The target was a DUF4253 domain-containing protein from Actinomyces, and the sequence used may represent just one domain of it. Its site spanned a helix with exposed hydrophobic side chains, several strands bearing aromatic and charged residues, and the surrounding loops. The binder was an 87-residue minibinder. All structures and changes in binding described here were computed, and none was measured.

Target sequence: MSASATTRPRPAATGTGNPAAPGGTDAVPVAEPGPAREARGLYGPRGWTVSAGVWEVLGRCRDHLRSTAIPAAHGIAPQGLIGDDGVPLDDYTPFHAMGPDGARRLLEVLPAQALEDRQNLAPSLGPLLRACVGAEGRVLLSGYGIGPQRDDERVTVEALWVADPDLQDMEVTEEHGPACRCRELWGAVRRRYELDAEAVPDEIRRVGAAWTGGATGWWLWWD

Starting binder sequence: RLDEIAAIMKGLPPKQREDLQKFAENYIANMREAGKADSFEDMTDEQQAAFIPALVDAREFFRLQAHFERKKERYSSGGRRYRRRRR

Computed backbone of the complex, before any changes:
Amino acid sequence: MSASATTRPRPAATGTGNPAAPGGTDAVPVAEPGPAREARGLYGPRGWTVSAGVWEVLGRCRDHLRSTAIPAAHGIAPQGLIGDDGVPLDDYTPFHAMGPDGARRLLEVLPAQALEDRQNLAPSLGPLLRACVGAEGRVLLSGYGIGPQRDDERVTVEALWVADPDLQDMEVTEEHGPACRCRELWGAVRRRYELDAEAVPDEIRRVGAAWTGGATGWWLWWD
Amino acid sequence: RLDEIAAIMKGLPPKQREDLQKFAENYIANMREAGKADSFEDMTDEQQAAFIPALVDAREFFRLQAHFERKKERYSSGGRRYRRRRR
Repeated sequence: MSASATTRPRPAATGTGNPAAPGGTDAVPVAEPGPAREARGLYGPRGWTVSAGVWEVLGRCRDHLRSTAIPAAHGIAPQGLIGDDGVPLDDYTPFHAMGPDGARRLLEVLPAQALEDRQNLAPSLGPLLRACVGAEGRVLLSGYGIGPQRDDERVTVEALWVADPDLQDMEVTEEHGPACRCRELWGAVRRRYELDAEAVPDEIRRVGAAWTGGATGWWLWWD
Repeated sequence: RLDEIAAIMKGLPPKQREDLQKFAENYIANMREAGKADSFEDMTDEQQAAFIPALVDAREFFRLQAHFERKKERYSSGGRRYRRRRR
């Protein structure tokens, strides 16, 4: 909630008791038996994503799905709703198709440690955001945020969608034999956008849908 | 055009296939209610051509929904750590 210093760190306030007796314990308090009971986000105090303005960015990235007939036809509430106070209503909030403006904003507001975060073996967040900015619409990012309801509060990108025209004619097959170009495709994307993934993507698919603006491109996704 | 529909459905997990089939049935039911077509086979070429992208969009929506559900279960469960290290 507030960015008040009540959650982190204060000067030690151990000087309250004035000892009268010789050599007493000098008020060493009994240590609490477990880990800290106050919640902190991974990269800042609880609520740091709200204070940084993360949810304004992510909220815009989910809205391309907000009014489709598909959720209504199946009784599905729109996901990733952000309340009037700027706090996501759920602790898990997906976003899709983040473009260069959102990526640029996240580069401006995220702490340096958050930019080193990654979804498992996916590229780290910083390189992915820079790829999106540099590609000027040819790269869209998808992932999720964890809200202030949890101590693992963060932003994560798990996938990129790539529309670079020179990559669209590659044949990627499920068999991954010598003729499959999935490794060549990933190699080209990885090198062009300087991505630091620790493994090849778990899923590579050709995708064209409403959320890509109708354009066809390559979805590269890590679990 | 039936081959295209079969290709769209290919490889989907059962829940997603079931959801997509229901979407397709609802789409056709809406066309029947509007007096436009009684079945997919009764649709004009233009109507069939419009149905295919709608079906693709629905498939991608259900695929994304399945990702959301899977992630929410993993990250909302009490014993799960968000950053389990893998090597």

In the starting model, the binder's third helix made nearly all the contacts. Binder A58, F61 and F62, joined by F23 from the second helix, gathered around target I70. Farther along, binder L64, H67 and F68 lay against target H96, W219, W221 and P94, while binder K71, K72 and Y75 met target Y92. Each design was compared with the baseline, the best design up to that point, which at first was this starting sequence.

The first edit, D57F, was predicted to be deleterious. Binder D57, on the third helix, had formed a hydrogen bond to the backbone of A210 in a target loop. With phenylalanine there, the complex could not be modelled with confidence. The ring cannot make that bond, and its bulk may also have been hard to accommodate beside the loop.

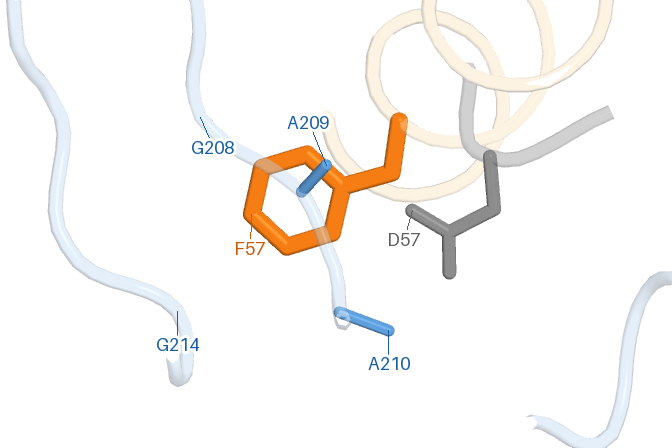
D57F near target G208, A209 and A210, with the old side chain in gray, the new one in orange and target residues in blue. These views use one predicted model apiece and draw its polar contacts as dashes; a bond that most other predictions lack is treated as absent in the text.

A58W, at the next position, was predicted to be neutral. Both alanine and tryptophan rested against target I70, but the binder shifted, losing the contact of its F62 with I70 and the salt bridge from its K71 to target D223. The larger ring appeared to offer no net gain, and the baseline kept alanine.

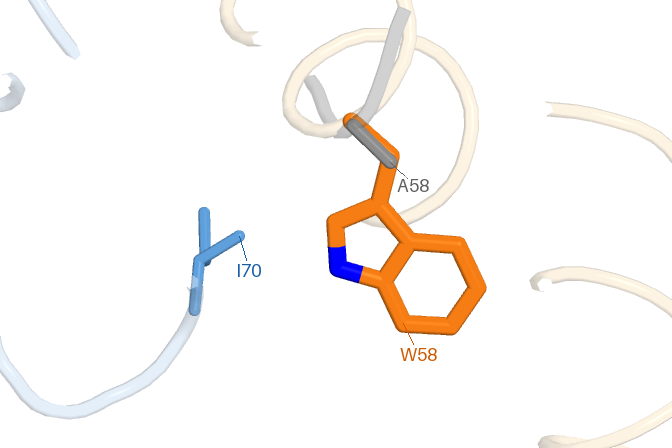
A58W beside target I70.

For E60Y, the prediction was deleterious. Binder E60 had formed a salt bridge with R205 on a target strand, and the tyrosine design gave no reliable binding geometry. Losing the negative charge opposite that arginine was a plausible cause.

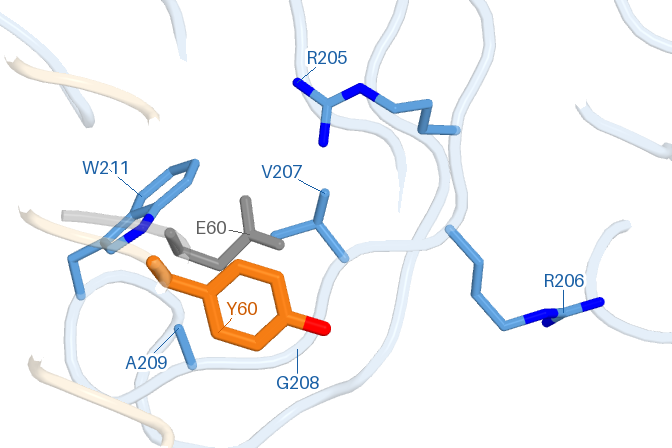
E60Y with target R205, V207, A209 and W211.

V56S came out neutral in the prediction. Binder V56 had only grazed target G208, and serine made no consistent contact. This third-helix position seemed to contribute little with either side chain, and valine stayed.

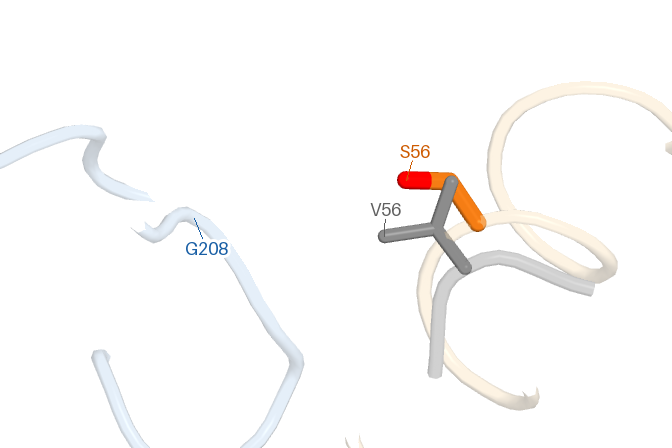
V56S next to target G208.

R74N was also predicted to be neutral. Binder R74, late in the third helix, had paired with target D223, whereas the shorter, uncharged asparagine found no lasting partner. The binder moved, and its K71 lost hold of D223 as well. Charge pairing with this terminal residue therefore looked dispensable, although the edit was not carried forward.

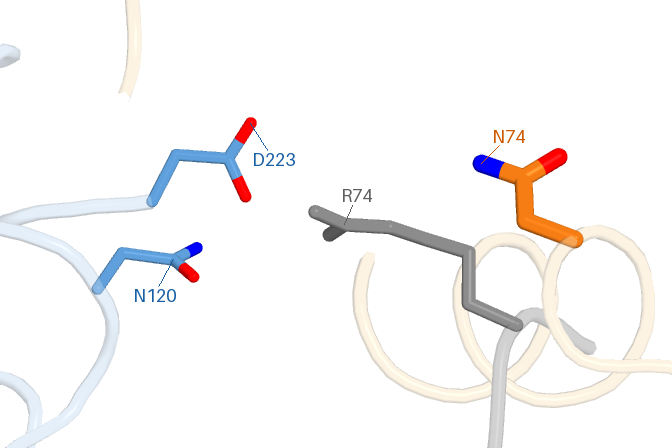
R74N with target N120 and D223.

A deleterious effect was predicted for K71F. Binder K71 had lain against target Y92 while forming salt bridges with E158 and D223, and its replacement left the binder's placement uncertain. Lysine offers a flexible hydrocarbon stem for packing and a charged tip for acidic partners, whereas phenylalanine offers only packing. Since the D223 bridge had already been lost in neutral designs, the pairing with E158 or the fit beside Y92 probably mattered more.

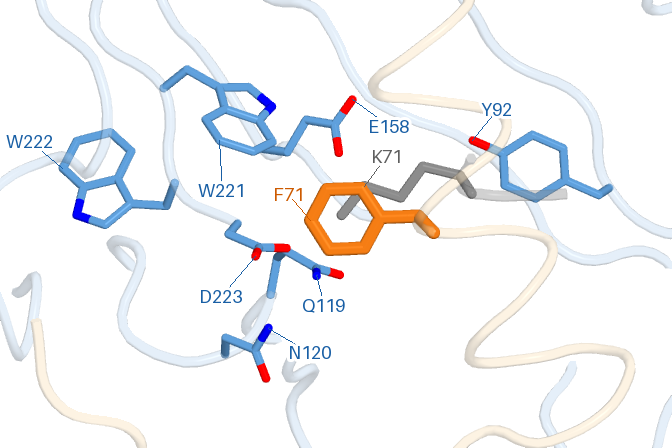
K71F among target Y92, E158, W221 and D223.

F23K, on the binder's second helix, was predicted to be deleterious. F23 had covered part of target I70, and no dependable complex emerged with lysine. A charge probably suited this hydrophobic cluster poorly, though the edit might also have disturbed the packing of the binder's own helices.

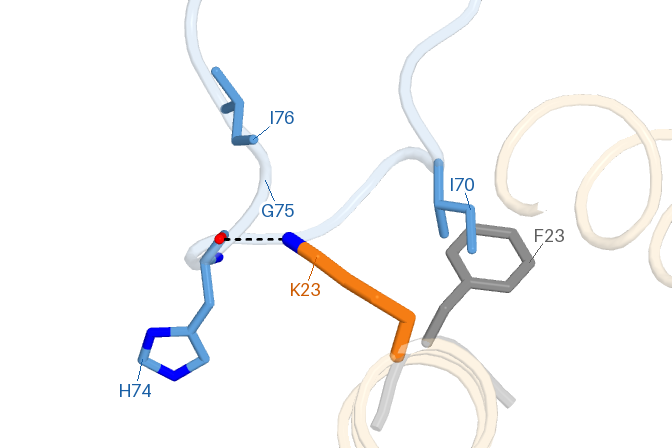
F23K near target I70, H74 and I76.

The prediction for D57W was deleterious. Tryptophan removed the aspartate that had bonded to the backbone of target A210, and the model again failed to settle on a convincing arrangement. Both aromatic replacements thus pointed to a need for a small polar residue, although they could not separate the lost bond from the added bulk.

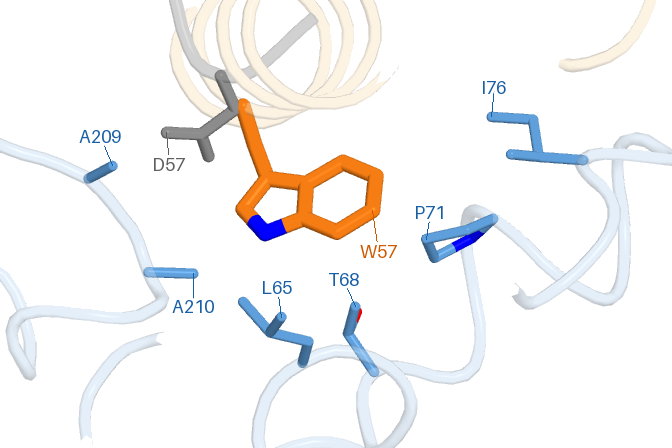
D57W with target L65, P71, I76, A209 and A210.

E60L was predicted to be deleterious. Leucine could not reproduce the salt bridge from binder E60 to target R205, and the binder could not be placed reliably. Because leucine is much closer to glutamate in size than tyrosine is, this strengthened the inference that the charge mattered.

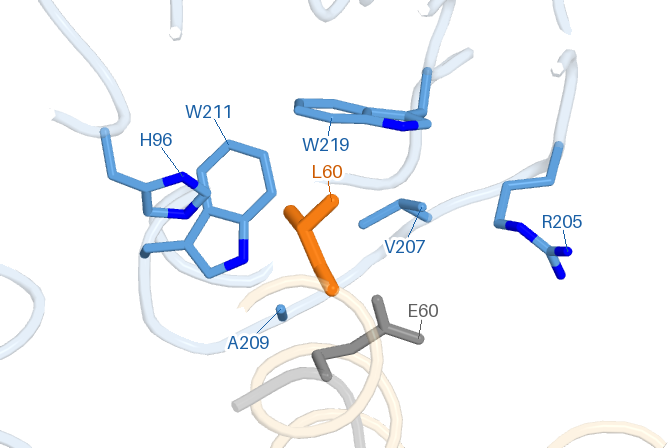
E60L with target H96, R205, V207 and W219.

With E69Q, the predicted effect was neutral. Binder E69, on the third helix, had just brushed target Q79, and glutamine kept no regular contact. Elsewhere, the backbone of binder F23 gained a hydrogen bond to target H74, and binder F61 reached target L65. These additions brought no evident benefit, so the baseline remained the starting sequence.

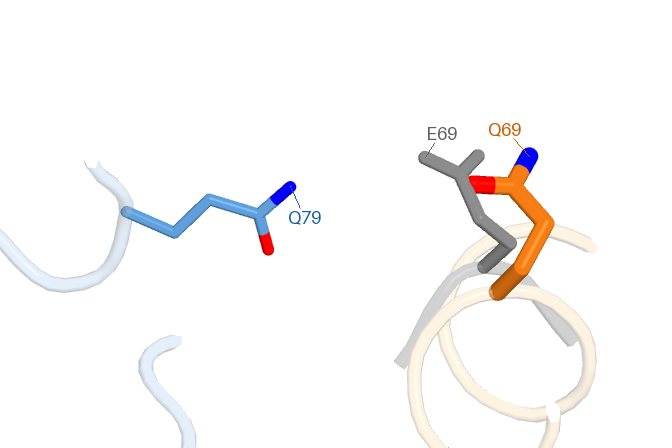
E69Q beside target Q79.

S76D was predicted to be strongly beneficial. Binder S76, toward the end of the third helix, had made only glancing contact with target D91 and R150. The aspartate sat near D91, a pairing of like charges that would ordinarily be unfavorable, so its own contacts did not explain the result. However, the binder shifted, bringing its K71 against target Y144 and its Y75 against target I146 and R150. The benefit may have come from this fuller packing by neighboring residues. S76D became the baseline.

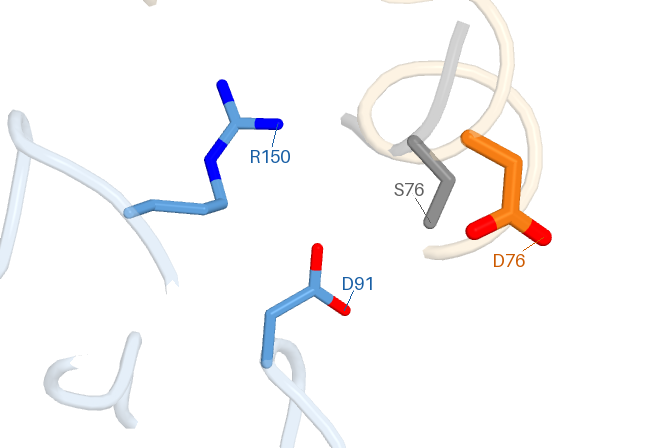
S76D with target D91 and R150.

On that background, G79E was predicted to be neutral. Binder G79, in the loop after the third helix, had made a backbone hydrogen bond to target R150. Glutamate only skimmed R150 and formed no salt bridge, despite its complementary charge. The edit was not kept.

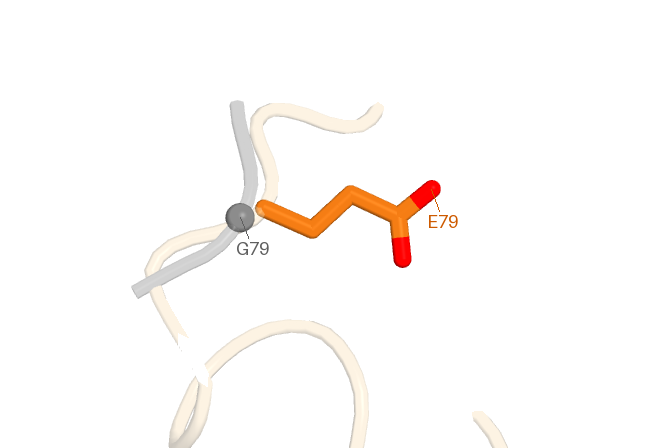
G79E, with no target residue near enough to be drawn.

E60Y, now applied to the S76D baseline, was predicted to be strongly deleterious. Here binder E60 had rested against target V207 and A209 in addition to pairing with R205. Tyrosine once more yielded no trustworthy model of the complex, suggesting that the gain from S76D had not relieved the need for glutamate.

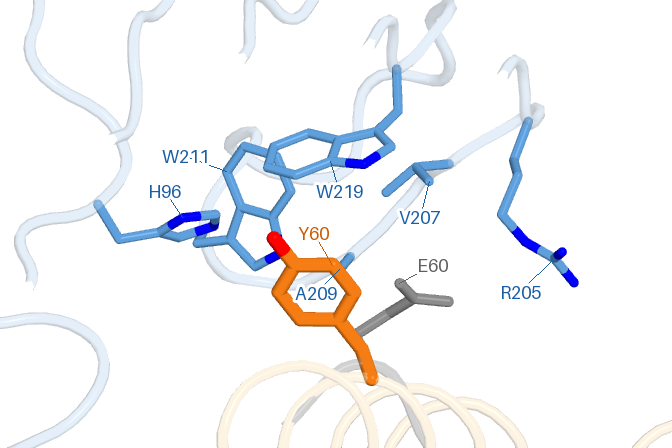
E60Y on the S76D background, with target R205, V207, A209 and W219.

A strongly deleterious effect was predicted for F68L. In this baseline, binder F68, on the third helix, had contacted target L65 and P94. Leucine kept P94 but exchanged L65 for Y92, and binder K71 lost its packing against target Y144. New contacts from binder D19 and K22 to target H74, and from K71 to the backbone of target W222, did not compensate. Leucine, though hydrophobic, was probably too small to fill the space between L65 and P94.

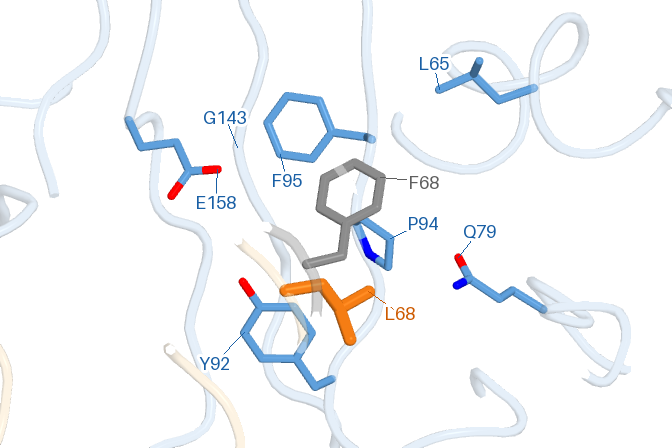
F68L among target L65, Y92 and P94.

R63Y was predicted to be beneficial. Binder R63, on the third helix, had formed a salt bridge with target E174 but had also pressed against the like-charged R205. Tyrosine lay against target R205 and W219 and made hydrogen bonds to E203 and W219. The binder shifted, with its D19 and K22 engaging target H74 and its R59 approaching R205. An uncharged ring with a hydroxyl seemed well suited here, since it could pack against the arginine without repulsion and still reach polar partners. The baseline became R63Y/S76D.

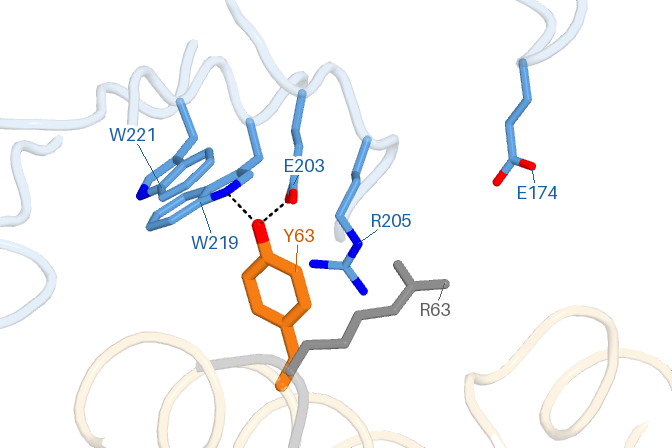
R63Y with target E174, E203, R205 and W219.

The prediction for F68W was beneficial. In the current baseline, binder F68 had contacted only target P94, whereas tryptophan reached both P94 and L65. As the binder adjusted, its Y63 gained packing against target E203 and its R81 against target R154. Contacts were lost from binder D19, F62 and Q65 to target H74, I70 and I76, respectively. Taken with the leucine result, this suggested that the position favored a large aromatic side chain able to span L65 and P94. The baseline became R63Y/F68W/S76D.

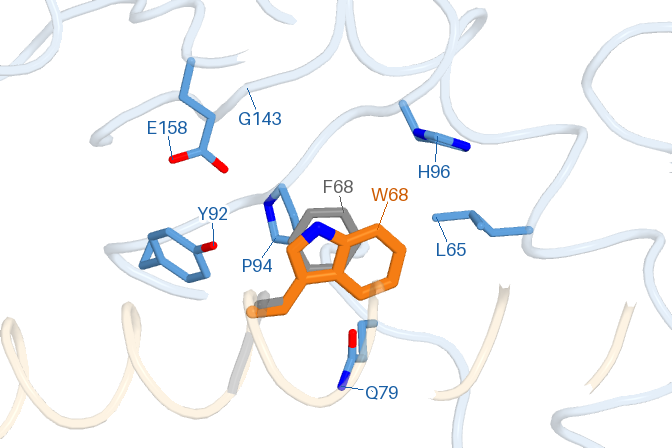
F68W with target L65, Y92, P94 and H96.

K72R was predicted to be neutral. At this third-helix position, lysine and arginine both formed a salt bridge with target D91 and lay against target Y92. Binder D76 was no longer close to D91, but binder Y63 lost its packing on target E203, and binder R81 lost a salt bridge with target D117. Either long, positive side chain appeared adequate, and lysine was retained.

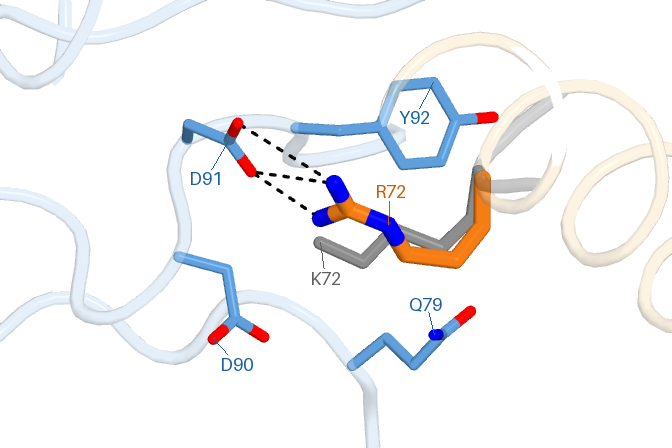
K72R with target D91 and Y92.

R59D was predicted to be deleterious. Binder R59, on the third helix, had sat near the like-charged target R205, and aspartate turned that encounter into a salt bridge. Meanwhile, binder F23 moved from target I70 to H74. The local charge pairing did not explain the outcome, but the loss of F23 from I70 may have outweighed it. The baseline kept arginine.

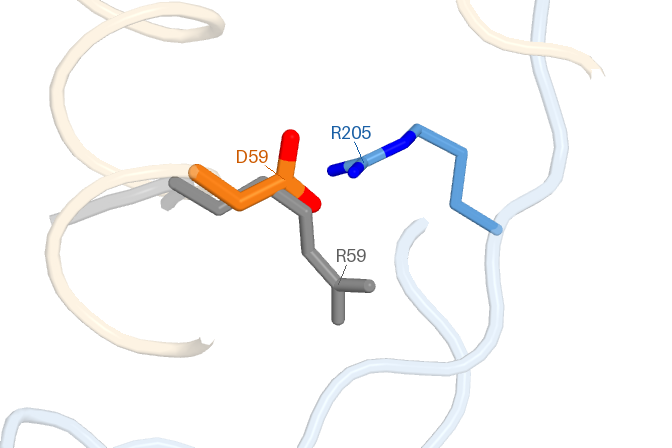
R59D beside target R205.

The best design overall was R63Y/F68W/S76D. It was predicted to bind far better than the starting sequence, and its interface was modelled with confidence.

Final binder sequence: RLDEIAAIMKGLPPKQREDLQKFAENYIANMREAGKADSFEDMTDEQQAAFIPALVDAREFFYLQAHWERKKERYDSGGRRYRRRRR

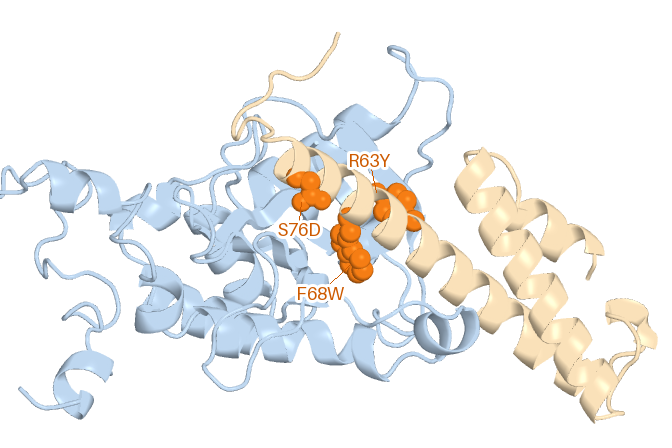
The final complex, with the target in pale blue, the binder in pale orange and the side chains that differ from the start as orange spheres.

Overall, the predictions favored a long binder helix whose chemistry alternated to match the target. Around target I70, they favored keeping the hydrophobic F23, alongside the untested F61. They favored aspartate at binder position 57 for the backbone of A210, glutamate at 60 for R205, and tyrosine at 63 for E203, R205 and W219. Position 68 did best with a tryptophan spanning target L65 and P94. Position 71 favored lysine, which served target Y92, Y144 and E158, while 72 accepted lysine or arginine opposite D91. Aspartate was preferred at 76, possibly because it helped seat binder Y75 against target I146 and R150.

The predictions argued against large aromatics at binder positions 57 and 71, uncharged replacements at 60, lysine at 23, leucine at 68 and aspartate at 59. The edits tried at 56, 58, 69, 74 and 79 made little difference. Nearby charges alone were a poor guide, and the predictions tended to favor designs that preserved the polar anchors while extending the packing around them.